# Fitting a minibinder to a DUF971 domain

How does a small protein grip a surface where oily and acidic side chains alternate along β-strands? The oily ones favor burial, the acidic ones need water or a polar partner, and any backbone that gets covered needs hydrogen bonds. This is the problem posed by our site on a DUF971 domain-containing protein from a Chloroflexota bacterium.

The target: MCAPCLHGASEIVGATHMTETSPASTPTDIEMDTRGRRLRFVWADGRRSDYDWEYLRWRCPCATCSGEGEFAGELKDRTELQPEEIEMVDIELVGRYAVKPIWRNGHDTGLYTFRNLRALAEMDNLLS

The starting 64-residue minibinder: QIYTLEFIKKDGEVKRIKIYLEEDEEEVEKLIEYLKKKYKDLIKDYDIYLTYTKGDKEIRVKIN

A model of the two together, with the target as the first chain:
Amino acid sequence: MCAPCLHGASEIVGATHMTETSPASTPTDIEMDTRGRRLRFVWADGRRSDYDWEYLRWRCPCATCSGEGEFAGELKDRTELQPEEIEMVDIELVGRYAVKPIWRNGHDTGLYTFRNLRALAEMDNLLS
Amino acid sequence: QIYTLEFIKKDGEVKRIKIYLEEDEEEVEKLIEYLKKKYKDLIKDYDIYLTYTKGDKEIRVKIN
């Protein structure tokens, strides 16, 4: 049981959130659609968002993928991802504020906060 | 088979998060024990339920 966690979900007061959690960034449903290769959310404000697995993988926020400081991140110069890098095999709820996808190649360090997911959906027109 | 995992907040405001899991399951009891361990840190904030179908019946089990 020391393996990576398989699944999770939460609605969170990002804790000690010095900021309020709004209905727009509070999920009520999270679905991993394996046939469609989508991760889908229903938010407390009634809106829905739908994320392609590869879309999320390219936008992984972890330091290895996206960089920190002078490190540019491993994905900066990539032009494509391998199949095992974009196969989502599980998701894990983290606290009350994020989900963590677990990928077939073992990558599991990306914490996608609900606020970030909602912001991505607004920015890239993924809401319906 | 699709399983629904529900996290229901204990704090008086009815908020829930549902996660839909697709598993090839042989023994539900093993899945339940696994989920209890995976989410042991969330049981103080949530009541957690697993819902699944056995035959023609829908079964809902509290796992914490």

Every structure and outcome here is computed, and real binding may differ. Replacements are always in the binder, and each mutant is built from and compared with the incumbent, the best design so far.

## The binder's loop and second strand

Is Val14Glu+Arg16Pro affinity-enhancing, affinity-reducing or neutral? Both positions lie in a loop, with no contacts to assign because the starting design has no reliable placement on the target.

It is predicted to be strongly enhancing, and becomes the incumbent. Glu14 finds no lasting partner and Pro16 only grazes the target's Thr28, so direct contacts hardly explain the gain. Proline may stiffen the loop just before the second strand, but the two replacements cannot be separated.

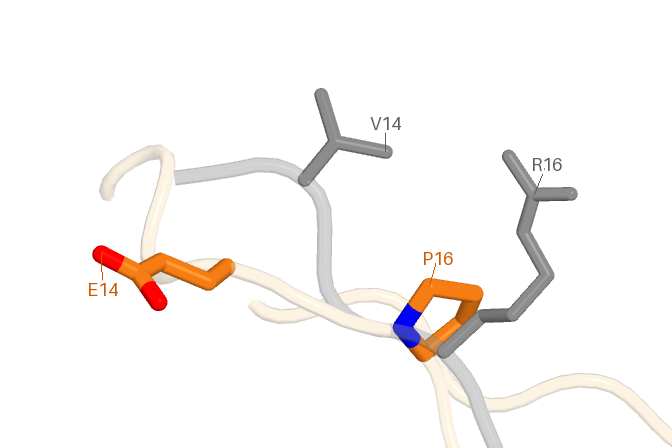
Val14Glu+Arg16Pro, with old side chains gray and new ones orange; target residues, blue in these close-ups, are too distant to be drawn here. These views use one predicted model apiece and draw its polar contacts as dashes; the text goes by what most predictions agree on, which may be fewer bonds.

Is Lys15Gly+Ile17Tyr likely to gain or lose affinity? Lys15, in the loop, brushes the target's Thr28 and Ala44. Ile17, on the second strand, lightly touches a mostly oily target patch of Pro27, Thr28, Ile30, Leu93 and Phe114.

It is likely to lose a great deal, and the model can no longer place the binder. Tyrosine may crowd the patch, while glycine may loosen the loop.

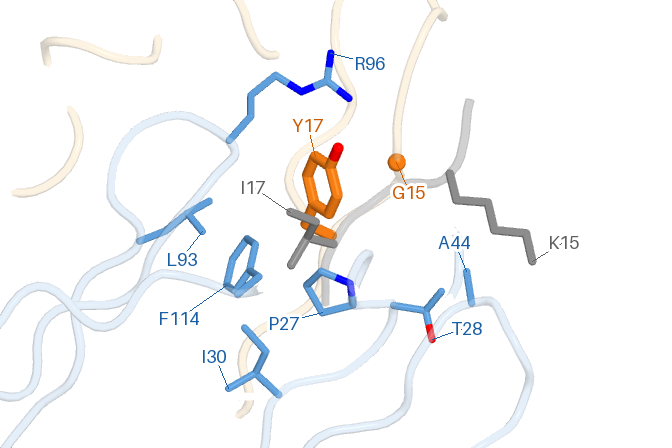
Lys15Gly+Ile17Tyr laid onto the incumbent's pose, beside target Pro27, Thr28, Ile30, Ala44, Leu93, Arg96 and Phe114.

Is Ile17Tyr+Lys38Glu worth making? Ile17 faces that patch, while Lys38, on the helix, forms a salt bridge with the target's Asp90, hydrogen-bonds to the backbone of Ile91 and leans on Glu92.

Probably not: binding is predicted to fall steeply, with no settled pose. Glutamate would put a negative charge beside two target acids, though Tyr17 is again a suspect.

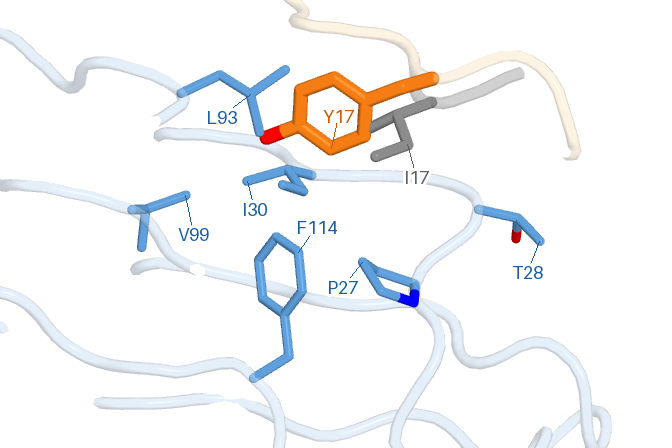
Ile17Tyr laid onto the incumbent's pose, among target Pro27, Thr28, Ile30, Leu93, Val99 and Phe114.

How does Ile17Leu+Lys18Tyr bind compared with the incumbent? Next to Ile17 and its patch, Lys18 pairs its backbone with the target's Thr28 and Ile30.

It is predicted to bind far more weakly, and its placement becomes uncertain. Tyrosine could make the same backbone bonds, so the contacts offer no simple explanation. Losing a positive charge near the target's Asp29 may matter, as may leucine's different branching.

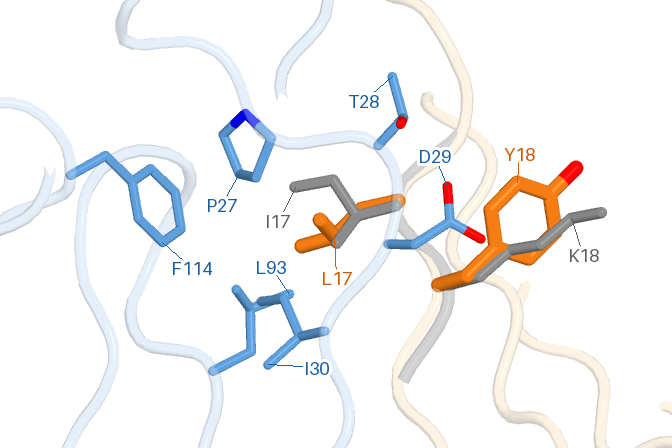
Ile17Leu+Lys18Tyr laid onto the incumbent's pose, near target Pro27, Thr28, Asp29, Ile30, Leu93 and Phe114.

## Around the target's Leu93 and Arg96

Does Lys9Phe+Pro16Ile enhance affinity, reduce it or leave it alone? Lys9, on the first strand, lies against the target's Arg96 despite their like charges, and Pro16 grazes Thr28.

The prediction is a clear reduction. Phe9 still rests on Arg96, and Ile16 skims the target's Pro27 and Thr28. Removing a repulsion ought to help, so the contacts leave this unexplained; losing proline's rigidity is one possibility.

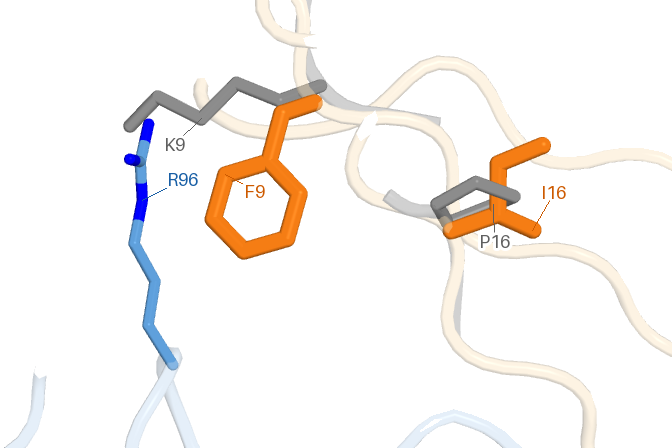
Lys9Phe+Pro16Ile, with target Arg96.

Would you expect Ile17His+Tyr39Leu to gain or lose affinity? Ile17 borders the oily patch. Tyr39, on the helix, lies against the target's Leu93 and hydrogen-bonds to its backbone.

A large loss is expected, and no dependable pose remains. Histidine brings polarity to the patch and leucine cannot supply tyrosine's hydrogen bond, so either could be responsible.

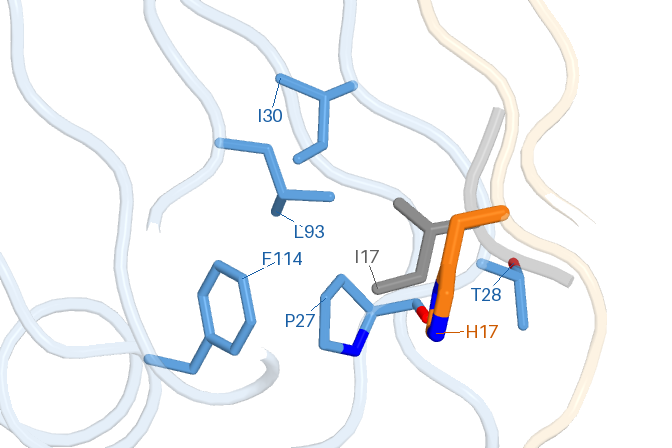
Ile17His laid onto the incumbent's pose, facing target Pro27, Thr28, Ile30, Leu93 and Phe114.

Would Glu13Tyr+Leu42Ala pay off? Glu13, in the loop, has no regular target partner, while Leu42, on the helix, just reaches the target's Leu93 and Gly95.

Probably not, as predicted binding drops sharply and the binder's position is unresolved. Alanine may leave a gap beside Leu93 or weaken the binder's own core, though Tyr13 cannot be excused.

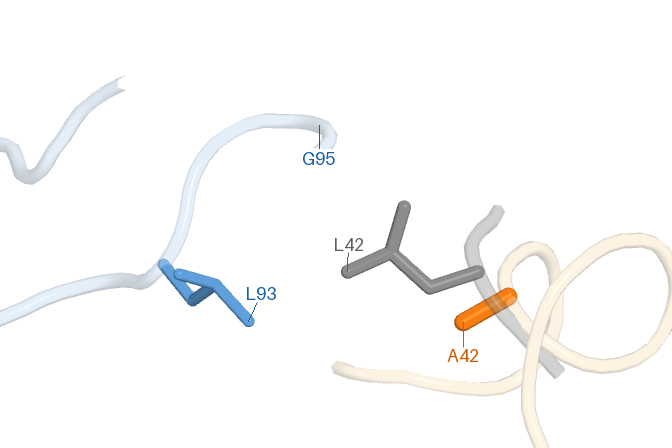
Leu42Ala laid onto the incumbent's pose, near target Leu93 and Gly95.

How tightly does Phe7Ile+Lys9Arg bind beside the incumbent? On the first strand, Phe7 presses against the target's Leu93 and Lys9 against Arg96.

Much less tightly, by prediction. Ile7 keeps the Leu93 contact, and Arg9 still sets like charge near Arg96. The binder's Glu14 now forms a salt bridge with Arg96, and its Tyr20 gains backbone pairing with the target's Met32, but its Tyr39 lets go of Leu93. New contacts need not mean a better design; here they may reflect a shift that costs the helix its hold.

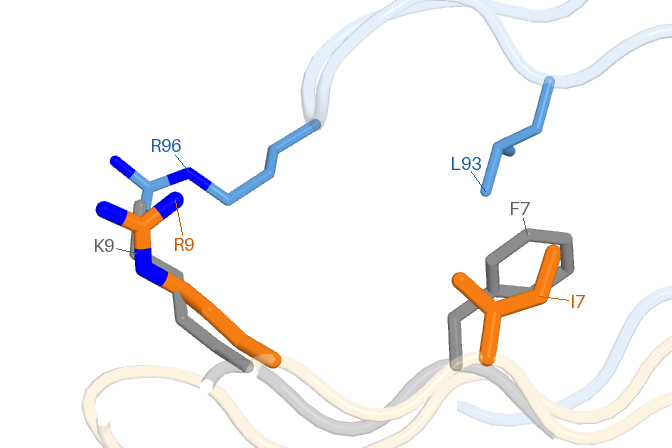
Phe7Ile+Lys9Arg, with target Leu93 and Arg96.

Where does Glu13Asp+Tyr39Met fall: enhancing, reducing or neutral? Glu13 holds nothing steadily, whereas Tyr39 meets both the side chain and backbone of the target's Leu93.

It is computed to be strongly reducing, without a trustworthy pose. Shortening an unpartnered acid seems the milder change, which points tentatively to methionine's lack of a ring and hydroxyl.

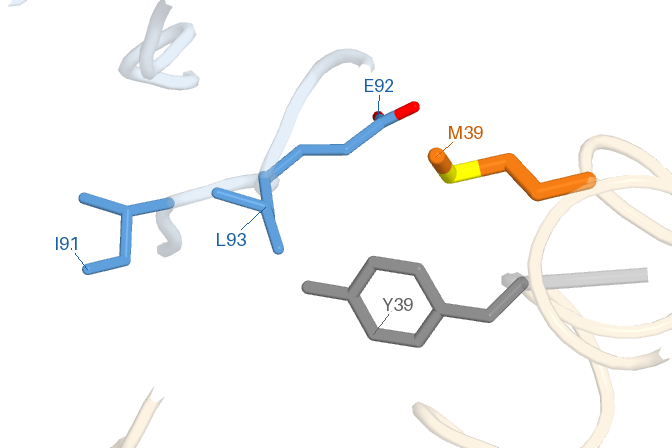
Tyr39Met laid onto the incumbent's pose, beside target Ile91, Glu92 and Leu93.

## Where the binder's sheet and helix meet the target

Should Ile19Phe+Lys38Val gain affinity or lose it? Ile19, on the second strand, nestles against the target's Ile30 and Ile91, and Lys38 engages Asp90, Ile91 and Glu92.

It is predicted to lose heavily. The binder adopts a different pose, with Phe19 on the target's Ala119 and Val38 just reaching Arg59. A bulkier ring and a missing salt bridge could each make the original site less attractive.

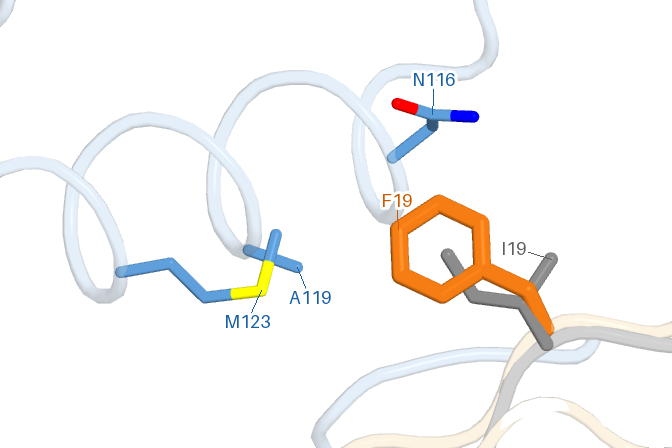
Ile19Phe, with the old binder laid onto the new pose, near target Asn116, Ala119 and Met123.

Is there anything to be had from Phe7Leu+Glu13Arg? Phe7 sits on the target's Leu93, and Glu13 has no steady partner.

Probably not; a large fall in binding is predicted. Leu7 only brushes Leu93, and Arg13 finds no partner. The binder's Glu14 and Tyr20 again gain bonds to the target's Arg96 and Met32, respectively, but Lys9 stops resting on Arg96 and Glu22 approaches the target's like-charged Asp33. Tyr39 loses Leu93, as it did with Ile7, suggesting that the Phe7 ring helps position it.

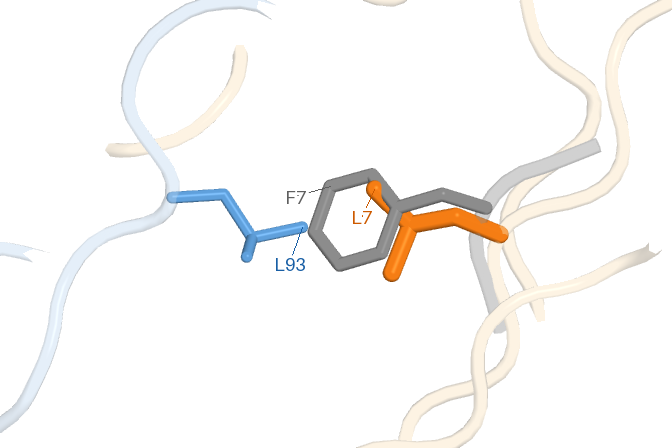
Phe7Leu, with target Leu93.

How does the binding of Ile17Val+Leu42Phe compare with the incumbent's? Ile17 touches the oily patch lightly, as Leu42 does the target's Leu93 and Gly95.

It is modelled as far weaker, with no clear docking position. Valine may underfill its space and phenylalanine overfill its own. Since mutants with smaller and larger residues at 42 both lose, leucine may be about the size that fits.

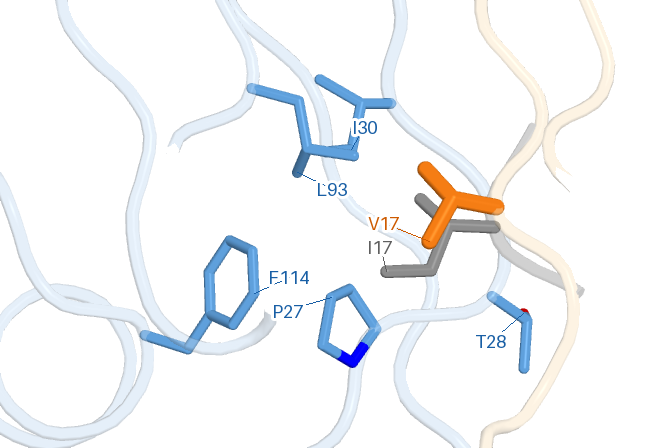
Ile17Val laid onto the incumbent's pose, near target Pro27, Thr28, Ile30, Leu93 and Phe114.

Would you class Ile17Val+Tyr34Arg as enhancing, reducing or neutral? Ile17 spans the patch, and Tyr34, on the helix, hydrogen-bonds to the target's Asp90.

It is predicted to be plainly reducing. Val17 contacts only Ile30 of the patch, and Arg34 merely grazes Asp90, although the binder's Glu14 gains its bridge to Arg96. Opposite charge alone does not ensure a salt bridge. The pose survives with Val17 here, which suggests that Phe42 contributed to the previous collapse.

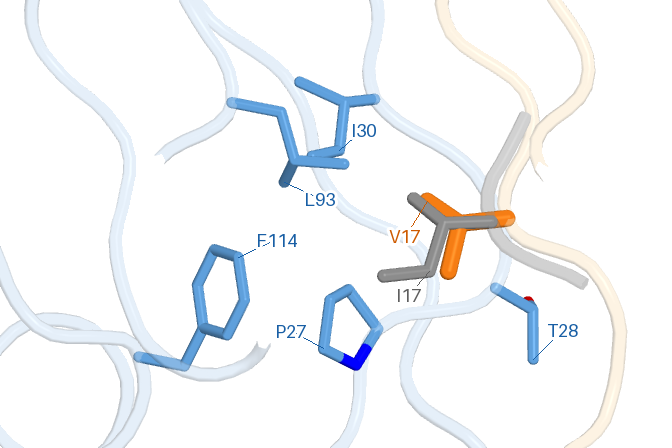
Ile17Val, with target Pro27, Thr28, Ile30, Leu93 and Phe114.

Is a gain or a loss likelier for Ile17Leu+Tyr39Phe? Ile17 makes its light patch contacts, and Tyr39 offers the target's Leu93 a ring and a hydrogen bond.

A large loss is predicted. Leu17 sits more firmly on the target's Pro27, Thr28, Ile30 and Leu93, Phe39 keeps the ring contact, and Glu14 bridges to Arg96. However, the hydroxyl's bond is gone, and the binder's Ile19 loses the target's Ile91. Every mutant at 39 lacks that hydroxyl and fares badly, which suggests it matters, though none changes it alone.

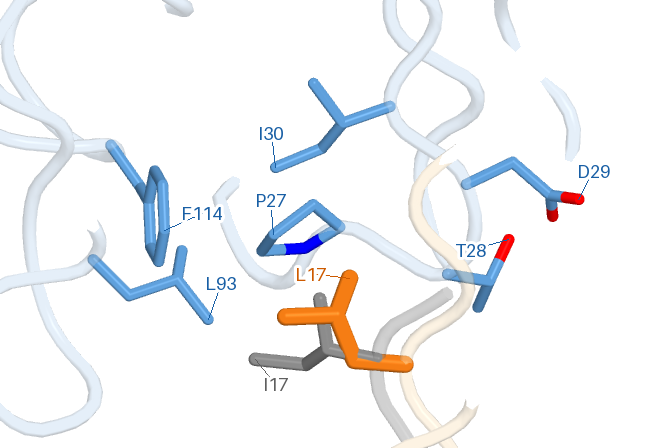
Ile17Leu, with target Pro27, Thr28, Asp29, Ile30, Leu93 and Phe114.

## The strand edge and the acidic side chains

Is Tyr20Arg+Leu21Tyr worth making? On the second strand, Tyr20 lies across the target's Asp29 and Glu31, hydrogen-bonds to Asp29 and pairs its backbone with Ile30. Leu21 has no steady target contact.

Probably, yes: a clear gain in binding is predicted, and this becomes the incumbent. Arg20 gives up Asp29 but lies along Glu31 and forms a salt bridge with it, and its backbone pairs with both Ile30 and Met32. Tyr21 settles against Met32. The pair seems to match the target strand's alternation, charge to acid and ring to oily side chain, though neither earns the credit alone.

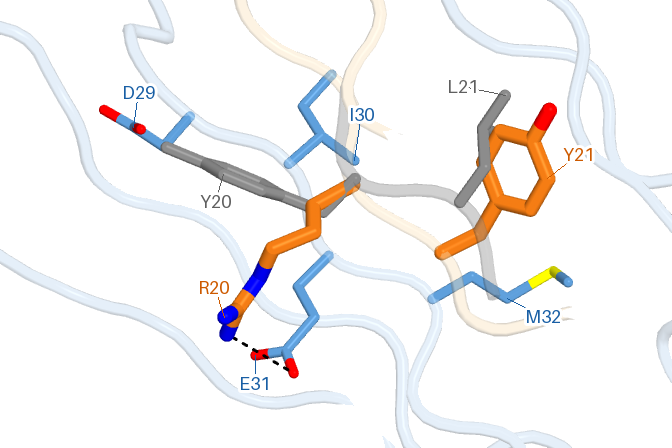
Tyr20Arg+Leu21Tyr, along target Asp29, Ile30, Glu31 and Met32.

How does Glu22Gly+Lys38Arg bind relative to this new incumbent? Glu22, on the second strand, grazes the target's Met32, while Lys38 bridges to Asp90, bonds to the Ile91 backbone and rests on Glu92.

It is expected to bind far more weakly. Gly22 gains a backbone bond with Met32, and Arg38 bridges to both Asp90 and Glu92 but misses the Ile91 backbone. That lost bond may count, and glycine, a poor strand former, may destabilize the binder's sheet.

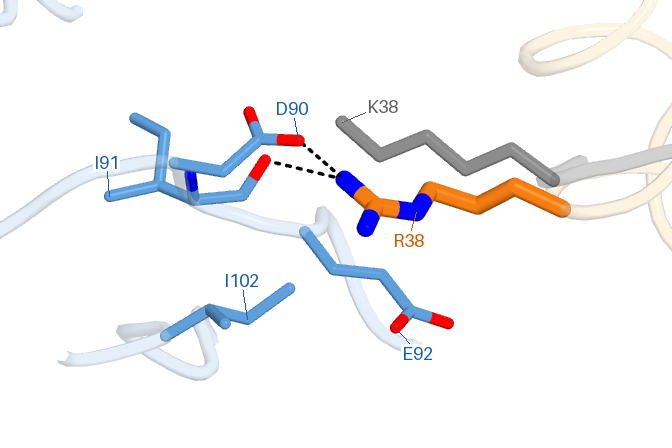
Lys38Arg, with target Asp90, Ile91, Glu92 and Ile102.

Is Lys38Arg+Ile43Met enhancing, reducing or neutral? Lys38 has those same target partners, and Ile43, also on the helix, has none that persist.

It is predicted to be about neutral, so the incumbent stays. Arg38 bridges to both acids and this time keeps the Ile91 bond, while Met43 finds no steady contact. Arginine therefore seems tolerable, making Gly22 the likelier cause of the previous loss.

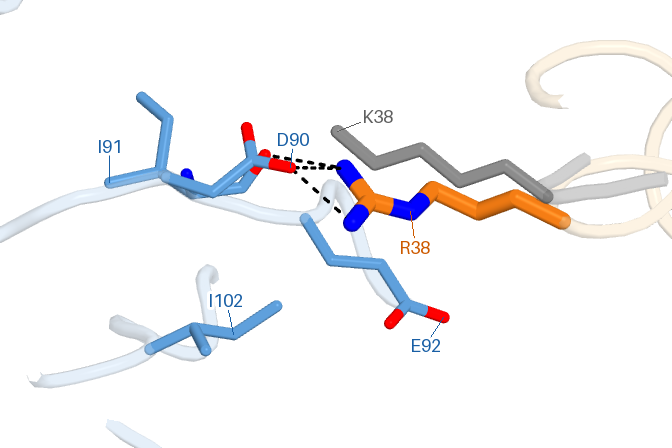
Lys38Arg in the mutant carrying Met43, with target Asp90, Ile91, Glu92 and Ile102.

## What the target asks of a binder

The best design carries Val14Glu+Arg16Pro+Tyr20Arg+Leu21Tyr. It has a confidently modelled interface and is predicted to bind far better than the start.

Its sequence: QIYTLEFIKKDGEEKPIKIRYEEDEEEVEKLIEYLKKKYKDLIKDYDIYLTYTKGDKEIRVKIN

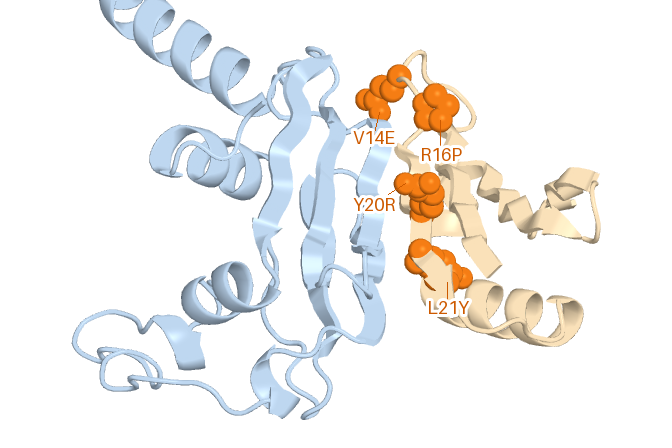
The final complex, target pale blue and binder pale orange, with side chains that differ from the start as orange spheres.

The predictions favor a binder strand that pairs, through the backbones of positions 18 and 20, with the target's Thr28, Ile30 and Met32. Along it they favor isoleucine at 17 and 19 against the oily surface, arginine at 20 facing Glu31, and tyrosine at 21 on Met32, with the loop holding Glu14 and Pro16 leading in.

They also favor a helix that addresses the target's Asp90 to Leu93: tyrosine at 34 for Asp90, lysine or arginine at 38 for the acids, and tyrosine at 39 for Leu93's side chain and backbone. The binder's Phe7 and Leu42 complete the cover of Leu93, while its Lys9 and Tyr46 rest on the target's Arg96.

Because replacements came in pairs, the warnings are inferences. The predictions argue against reshaping Ile17 or Leu42, shrinking Phe7, dropping the Tyr39 hydroxyl, removing the positive charge at 38, or putting glycine in the pairing strand. Above all, they disfavor adding a contact at the cost of those around the target's Ile91 and Leu93.